# Substitutions in an antibody Fv against the ribonuclease P protein of Syntrophothermus

The binder covers a surface built from helices and strands of the Syntrophothermus ribonuclease P protein component. This surface is rich in lysine and arginine, with aromatic side chains among them. The binder is an antibody Fv of 230 residues. All structures and binding effects described here come from computation, and none has been measured.

Target sequence: MLKSDQRLRKRKDFEKVYSKGKKVFGRYLILYVGENAAGKNRYGIVASKKVGKAVIRNKSRRRVREVARTLDSKLRQGYDVIVIVKPLCREADFASVKSDYERLLKRSKLLK

Starting design: VH: EVKLVESGGGLVKPGGSLKLSCAASGFTFSDYGMSWVRQTPEKRLEWVATINADGDNIYSLDSVKGRFTFFRDNARNTLYLQMSSLRSEDTAMYFCSRQSYFSKDGYWGQGTLVTVSS VL: DVLMTQTPLSLPVGLGDQASISCRSSQSLDELFGINFLEWYLQKPGQSPKLLIYKGSSRASGVPDRFSGSGSGTDFTLKISRVEAEDLGVYYCFQSFGEPDTFGGGTKLEIK

This is the structural model for those sequences.
């Protein structure tokens, strides 16, 4: 589970990443990545209603949070990362989502 | 002043090729993602592709994948679209635009016309 | 794909009249904080499209305050409080939340 201080929570912080950040497209996920002043990475996981009903959305978000937790130590720090869950993600296993996320991290130049 | 100028449009036969260019000035080109948007003769707007600032992440319509190649030359402040295997449904005015998600500034070029006709 | 349905297709108005244009998306354009990914564009005759509204209700640079955007979720409205001759043209809504990015079919604002 991501720690409390690793969660992106405020509307203004999401808006900053959306407007000034880098957008990178994957099969299961979309990333928005922007620099922050906090010195550590913060993560926001977004699943729209098109992913499914609340149970499915919460399951998809939990899976993506766990993927993000497992890779945080491999990343450069000081970034806000928003992960958008695409509808196809609900049909993917953990390994497939992790592989997609890692590819997107590489393309956004966050991997150490 | 931000300027985007498209060129390279013309009349081609189906199956033909064209290379479109978009010359950028008035901003730091390498800091911004860029998009291609086309407008059909029926005046419908269709987003075609987006390329990130570095040029290494491209997202495009499925209908143009394998036929259109998108790239940029940041040293020359120029965005490119190489079109091949052109179809009549590719007939459109092609605009480049600076990617501006959640931005108060939206910049588009004047467009370049591509006509695919027998 | 996210379908963007604009109504009306053609809107004849008198100068000085109020105009109202509707855009409905086939899925919600809002994310976690109600931040929406809806934009409005105006294309005047012989010109390229120009941004009027972003984030559903924020006016772009240089856009007069007679233009206002409202709505959330799937239903969005552009209003022009007093139509001027320079406002004539085709209005498009646009979304960048769903994949692919999509435009509405357009609404032609024209003289009665």
């Amino acid at each position: 589970m991501l720690k409390s201080d690793q969660r992106l929570r405020k509307r203004k912080d999401f808006e900053k990443v959306y407007s000034k950040g880098k957008k990178v497209f994957g099969r299961y996920l979309i990333l928005y990545v922007g620099e922050n002043a906090a010195g550590k990475n913060r993560y926001g996981i977004v699943a729209s209603k098109k992913v499914g009903k609340a149970v499915i959305r919460n399951k998809s978000r939990r899976r993506v949070r766990e993927v993000a937790r497992t890779l945080d130590s491999k990343l450069r720090q000081g970034y806000d990362v928003i992960v958008i869950v695409k509808p196809l993600c609900r049909e993917a296993d953990f390994a497939s989502v992790k592989s997609d996320y890692e590819r997107l991290l590489k393309r956004s130049k966050l991997l150490k | 002043e931000v300027k985007l100028v498209e060129s390279g449009g013309g009349l081609v036969k189906p199956g033909g090729s064209l290379k479109l260019s978009c010359a950028a000035s008035g901003f730091t080109f390498s800091d911004y993602g860029m998009s291609w948007v086309r407008q059909t003769p029926e005046k419908r707007l269709e987003w075609v592709a987006t390329i990130n600032a570095d040029g290494d992440n491209i997202y495009s319509l499925d209908s143009v994948k394998g036929r259109f190649t998108f790239f940029r030359d940041n040293a020359r402040n120029t965005l490119y679209l190489q079109m091949s295997s052109l179809r009549s449904e590719d007939t459109a005015m092609y605009f480049c635009s600076r990617q501006s998600y959640f931005s108060k500034d939206g910049y588009w070029g004047q467009g370049t016309l591509v006509t695919v006709s027998s | 794909d996210v379908l963007m349905t604009q109504t009306p297709l053609s809107l004849p108005v008198g100068l000085g009249d109020q105009a109202s244009i509707s855009c409905r998306s086939s899925q919600s354009l809002d994310e976690l904080f109600g931040i929406n990914f809806l934009e409005w564009y105006l294309q005047k005759p012989g010109q390229s499209p120009k941004l009027l509204i972003y984030k559903g209700s924020s006016r772009a640079s240089g856009v007069p305050d007679r233009f206002s955007g409202s709505g959330s979720g799937t239903d969005f409205t552009l209003k022009i409080s007093r139509v001027e001759a320079e406002d004539l043209g085709v209005y498009y809504c646009f979304q960048s939340f769903g994949e692919p990015d999509t435009f509405g079919g357009g609404t032609k604002l024209e003289i009665k």

Numbering runs sequentially along each chain and follows no antibody scheme. Binder residues carry the label VH or VL, and unlabelled residues belong to the target.

At the start, CDR-H2 lies along the strand from K22 to F25. CDR-H3 meets Y18, S19 and K23, CDR-L1 covers the helix face from R11 to Y18, and CDR-L3 reaches K23, S48 and K86. Each trial is compared with the baseline, the best design so far.

## Trial 1: VH D54S / VL I35L

The pair is predicted to bind worse than the starting design. In the baseline, VH D54 in CDR-H2 forms a salt bridge with K22, and VL I35 in CDR-L1 rests against R11, E15 and Y18. Serine removes the charge, while leucine moves the side-chain branch. The variant has no reliable modelled pose, so neither effect can be traced.

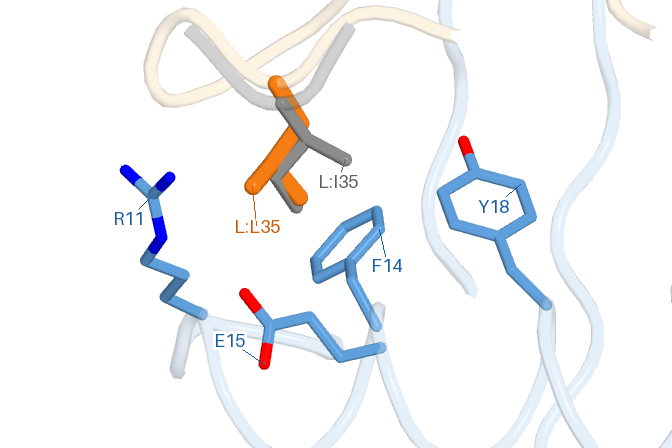
VL I35L near R11, F14, E15 and Y18, with the old side chain in gray, the new one in orange and target residues in blue. Each close-up shows one of several predicted models, with close polar atoms joined by dashes; a bond that most other predictions lack is treated as absent in the text.

## Trial 2: VH Y101E / VL I35L

This combination is also inferior by the score. Glutamate replaces a CDR-H3 ring that lies against K23. An acid might seem suited to a lysine, but no dependable binding mode emerges. VL I35L is common to both trials, which makes it suspect without isolating it. The starting design remains the baseline.

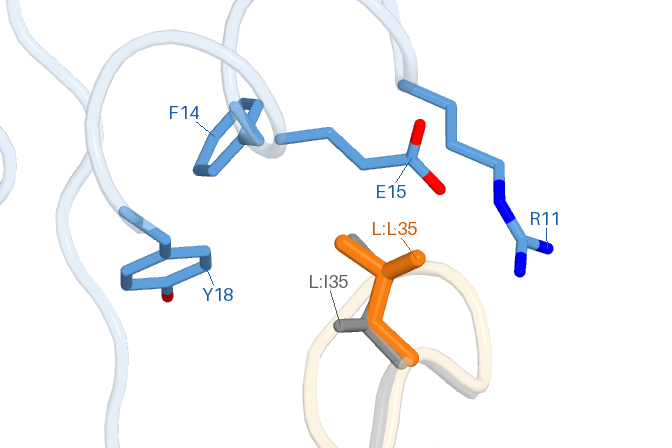
VL I35L beside target residues R11, F14, E15 and Y18.

## Trial 3: VL S28Y

This substitution is expected to enhance affinity. The CDR-L1 serine makes no lasting contact, whereas tyrosine reaches K49 and K50. Lysine has a long hydrocarbon stem beneath its charge, and a ring lying along these stems probably adds buried surface. VL Y28 enters the baseline.

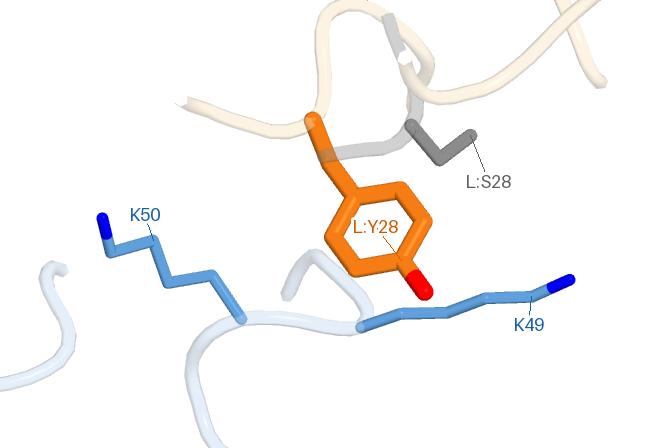
VL S28Y with target residues K49 and K50.

## Trial 4: VH Y101F / VL Y28S

The variant is predicted to bind far more weakly. Reverting to VL S28 removes the ring from K49 and K50. VH Y101, which only grazes Y18 and S19 in this baseline, loses its hydroxyl. The complex cannot be modelled with confidence. Since the starting design holds a pose with VL S28, the phenylalanine may share responsibility. Neither change is kept.

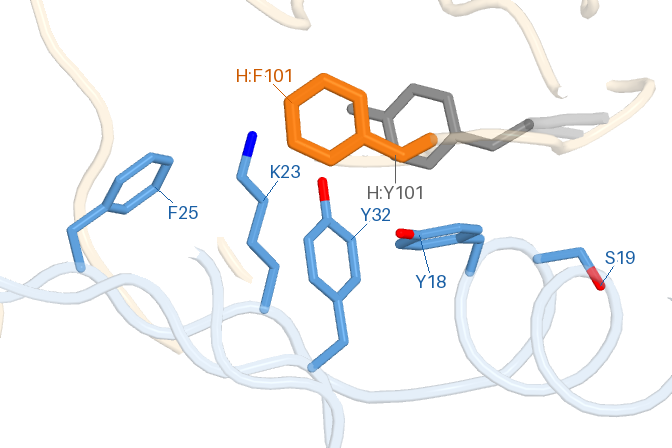
VH Y101F among target residues Y18, S19, K23, F25 and Y32.

## Trial 5: VH Y59T / VL F37L

A large reduction in affinity is expected. Two aromatic pairings are given up together: VH Y59 in CDR-H2 with F25, and VL F37 in CDR-L1 with Y18. The smaller replacements plausibly cover these rings less well, but there is no trustworthy pose to confirm it. The baseline stands.

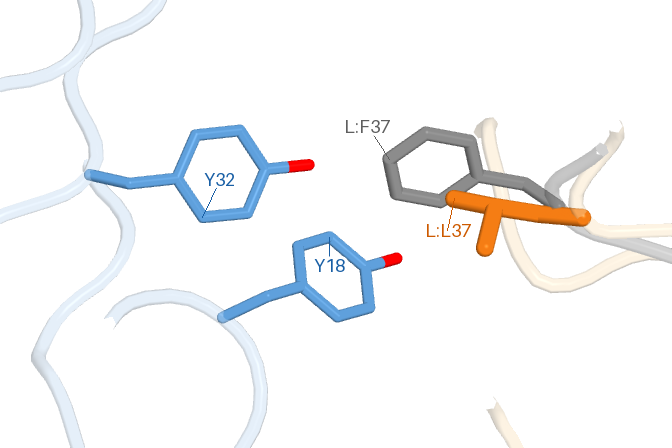
VL F37L with target residues Y18 and Y32.

## Trial 6: VH N52F / VL E31L

The pair is predicted to bind much more tightly. In CDR-H2, VH N52 only brushes K22, while phenylalanine settles against G21 and K22. In CDR-L1, VL E31 lies against Y18, but leucine instead contacts V46, S48 and I84, a largely nonpolar patch that should suit it better than a carboxylate.

VH Y101 also gains a backbone hydrogen bond to S19. Added nonpolar packing appears to outweigh the loss of a VH D56 salt bridge with K22 and of the VL Y28 contact with K49. Both substitutions are carried forward, with their separate shares unknown.

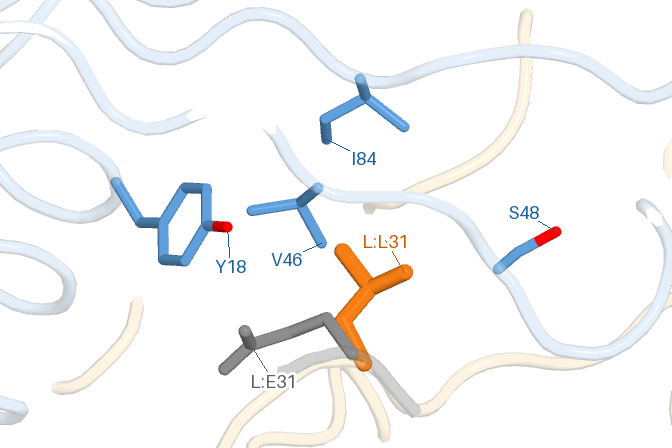
VL E31L with target residues Y18, V46, S48 and I84.

## Trial 7: VH Y59F / VL F97N

By the score, this variant is far inferior. In the baseline, VH Y59 lies on K23 and F25, and VL F97 in CDR-L3 covers I30 and I84. Polar asparagine is a poor chemical match for those isoleucines, though the missing hydroxyl at VH 59 may matter too. No reliable pose is obtained, and both changes are dropped.

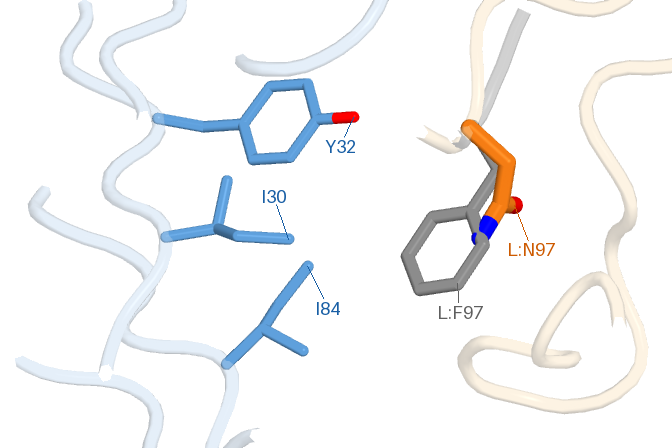
VL F97N near target residues I30, Y32 and I84.

## Trial 8: VH Y32Q

Predicted binding is essentially unchanged. The CDR-H1 tyrosine rests on K20, which glutamine hardly reaches. VL L31 also loses I84, but VH Y101 gains packing and a hydrogen bond with K23, and VH F102 picks up S19. These shifts may offset one another. The baseline keeps its tyrosine.

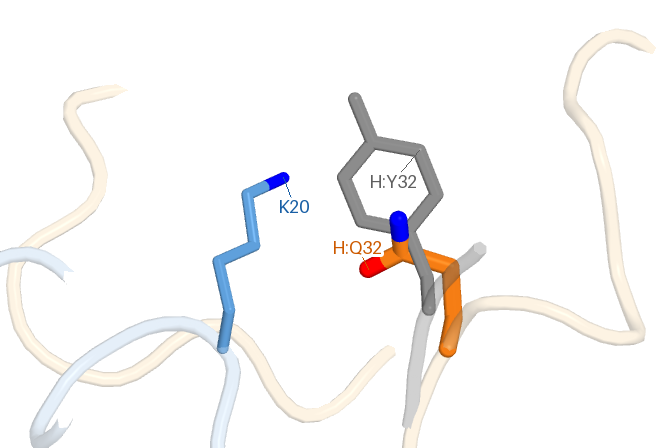
VH Y32Q beside target residue K20.

## Trial 9: VH F102L / VL L31G

Together these are expected to reduce affinity. VH F102 in CDR-H3 spans E15 and Y18, whereas leucine retains only Y18. Glycine at VL 31 makes a backbone hydrogen bond to Y18 but leaves V46, S48 and I84 behind. VH Y101 trades its bond to S19 for contacts with K23. Lost packing at either substituted site could explain the decline, and the baseline holds.

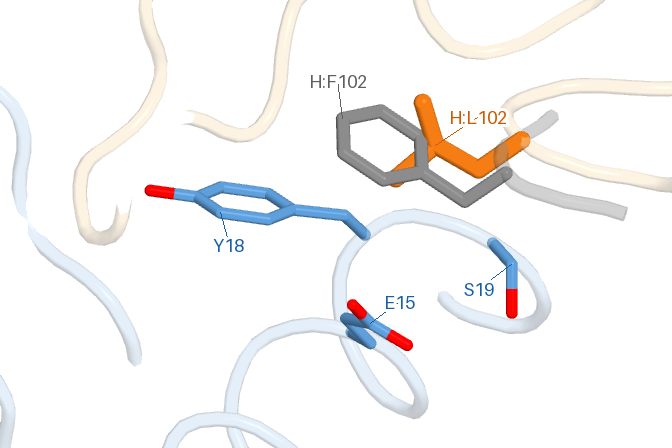
VH F102L with target residues E15, Y18 and S19.

## Trial 10: VH F52D

Aspartate is predicted to bind worse than phenylalanine here. Packing against G21 and K22 gives way to a salt bridge with K22, and VH D54 gains one with K109. Meanwhile VH N57 loses its packing on K22, and VH Y59 its packing on K23. This single change suggests that covering the strand is worth more than exposed ion pairs, which compete with water. VH F52 stays.

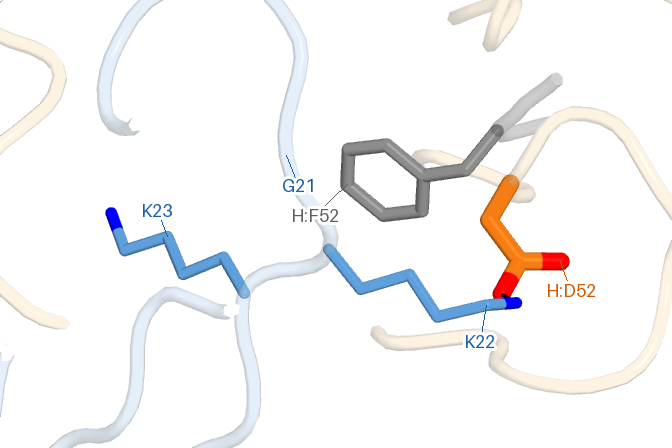
VH F52D with target residues G21, K22 and K23.

## Trial 11: VH Y101T / VL F33L

The prediction is for weaker binding. VL F33 in CDR-L1 spreads across K10, R11 and F14. Leucine preserves the backbone hydrogen bond to R11 but packs against that residue alone. VH T101 loses the backbone bond to S19 and only skims Y18 and S19. Both sites give up a ring and some contact, so either may be responsible. Neither substitution is adopted.

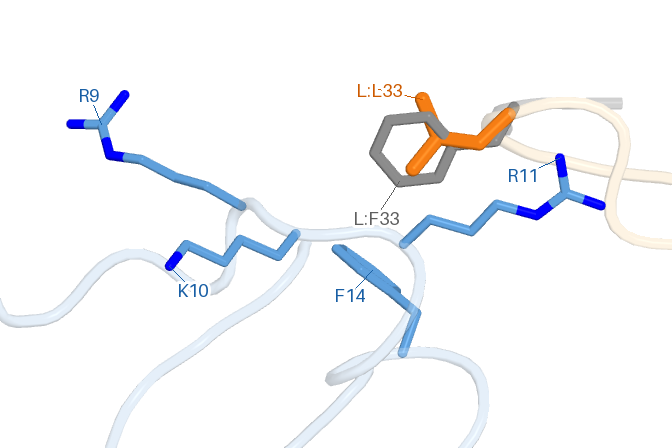
VL F33L near target residues R9, K10, R11 and F14.

## Trial 12: VH D54S / VL L32I

This pair is inferior to the baseline by the score. VH S54 has no persistent contact to replace the K22 salt bridge. In CDR-L1, VL L32 touches both F14 and V46, but isoleucine, branched nearer the backbone, reaches only F14. New contacts from VH Y101 to K23 and from VL Y28 to K49 apparently do not compensate. The baseline is retained.

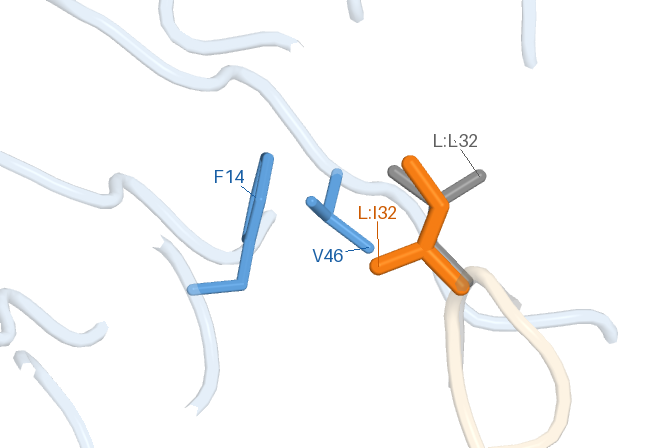
VL L32I with target residues F14 and V46.

## Trial 13: VH Y101H / VL F33Y

The variant is predicted to bind about as well as the baseline. VH H101 maintains the backbone hydrogen bond to S19. VL Y33 keeps its contacts with R11 and F14, exchanges K10 for R9, and hydrogen-bonds to the R9 backbone. Both sites seem to tolerate these alternative rings, but with no clear gain the baseline is unchanged.

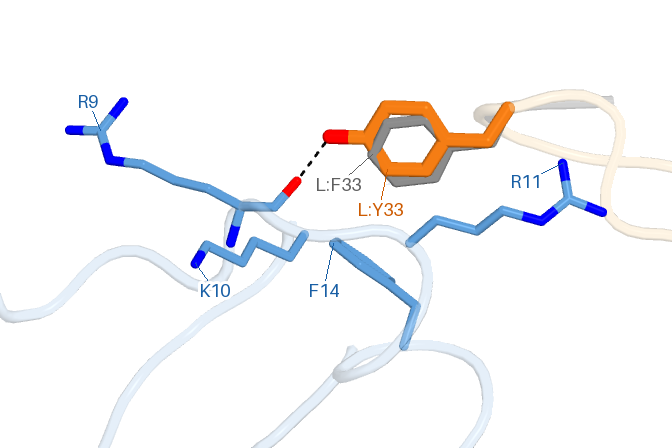
VL F33Y beside target residues R9, K10, R11 and F14.

## Trial 14: VH D31E / VL D30Q

The pair is predicted to bind better. In CDR-H1, VH E31 only grazes K20, as the aspartate does. In CDR-L1, VL D30 has no stable contact, and glutamine just brushes S48. Elsewhere VL I35 loses Y18. These contacts do not explain the improvement. Both substitutions are kept.

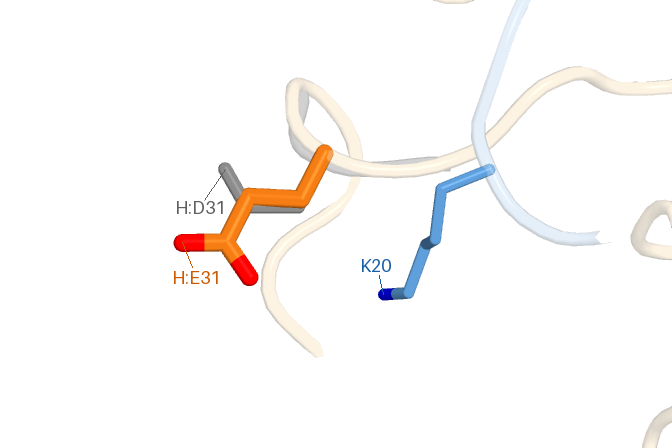
VH D31E near target residue K20.

## The final design

The trial 14 design is the best overall. It carries VH D31E/N52F and VL S28Y/D30Q/E31L, has a confidently modelled interface, and is predicted to bind far better than the start.

Final design: VH: EVKLVESGGGLVKPGGSLKLSCAASGFTFSEYGMSWVRQTPEKRLEWVATIFADGDNIYSLDSVKGRFTFFRDNARNTLYLQMSSLRSEDTAMYFCSRQSYFSKDGYWGQGTLVTVSS VL: DVLMTQTPLSLPVGLGDQASISCRSSQYLQLLFGINFLEWYLQKPGQSPKLLIYKGSSRASGVPDRFSGSGSGTDFTLKISRVEAEDLGVYYCFQSFGEPDTFGGGTKLEIK

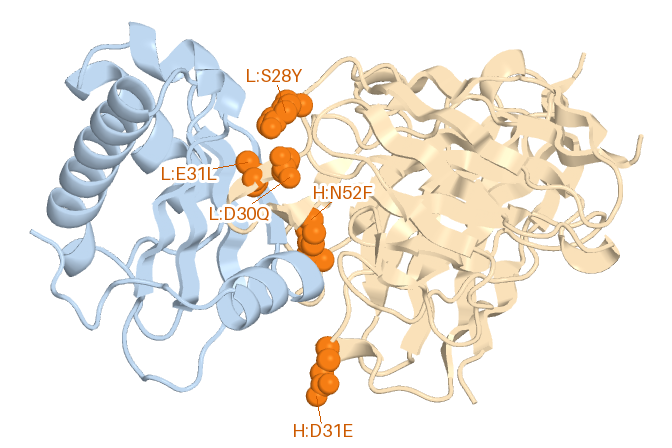
The whole final complex, with the target in pale blue, the binder in pale orange and the side chains that differ from the start as orange spheres.

## What this target wants from a binder

Despite the target's positive charge, the predictions favor aromatic and aliphatic packing. The clearest evidence, from single substitutions, supports tyrosine at VL 28 against K49 and K50, and phenylalanine at VH 52 against K22.

Paired substitutions give less direct support for leucines at VL 31 and VL 32, covering V46, I84 and F14, and for VL F97 against I30 and I84. They also favor rings at VL 33 by R11 and F14, at VL 37 and VH 102 by Y18, and tyrosine at VH 59 by F25. VH 101 appears to accept tyrosine or histidine, each bonding to S19 through the backbone. The best model retains salt bridges from VH D54 to K22, VL D101 to K23 and VL K55 to E15.

The predictions argue against shrinking these packing residues, trading the VH 52 ring for an acid, or assuming that leucine and isoleucine are interchangeable in CDR-L1.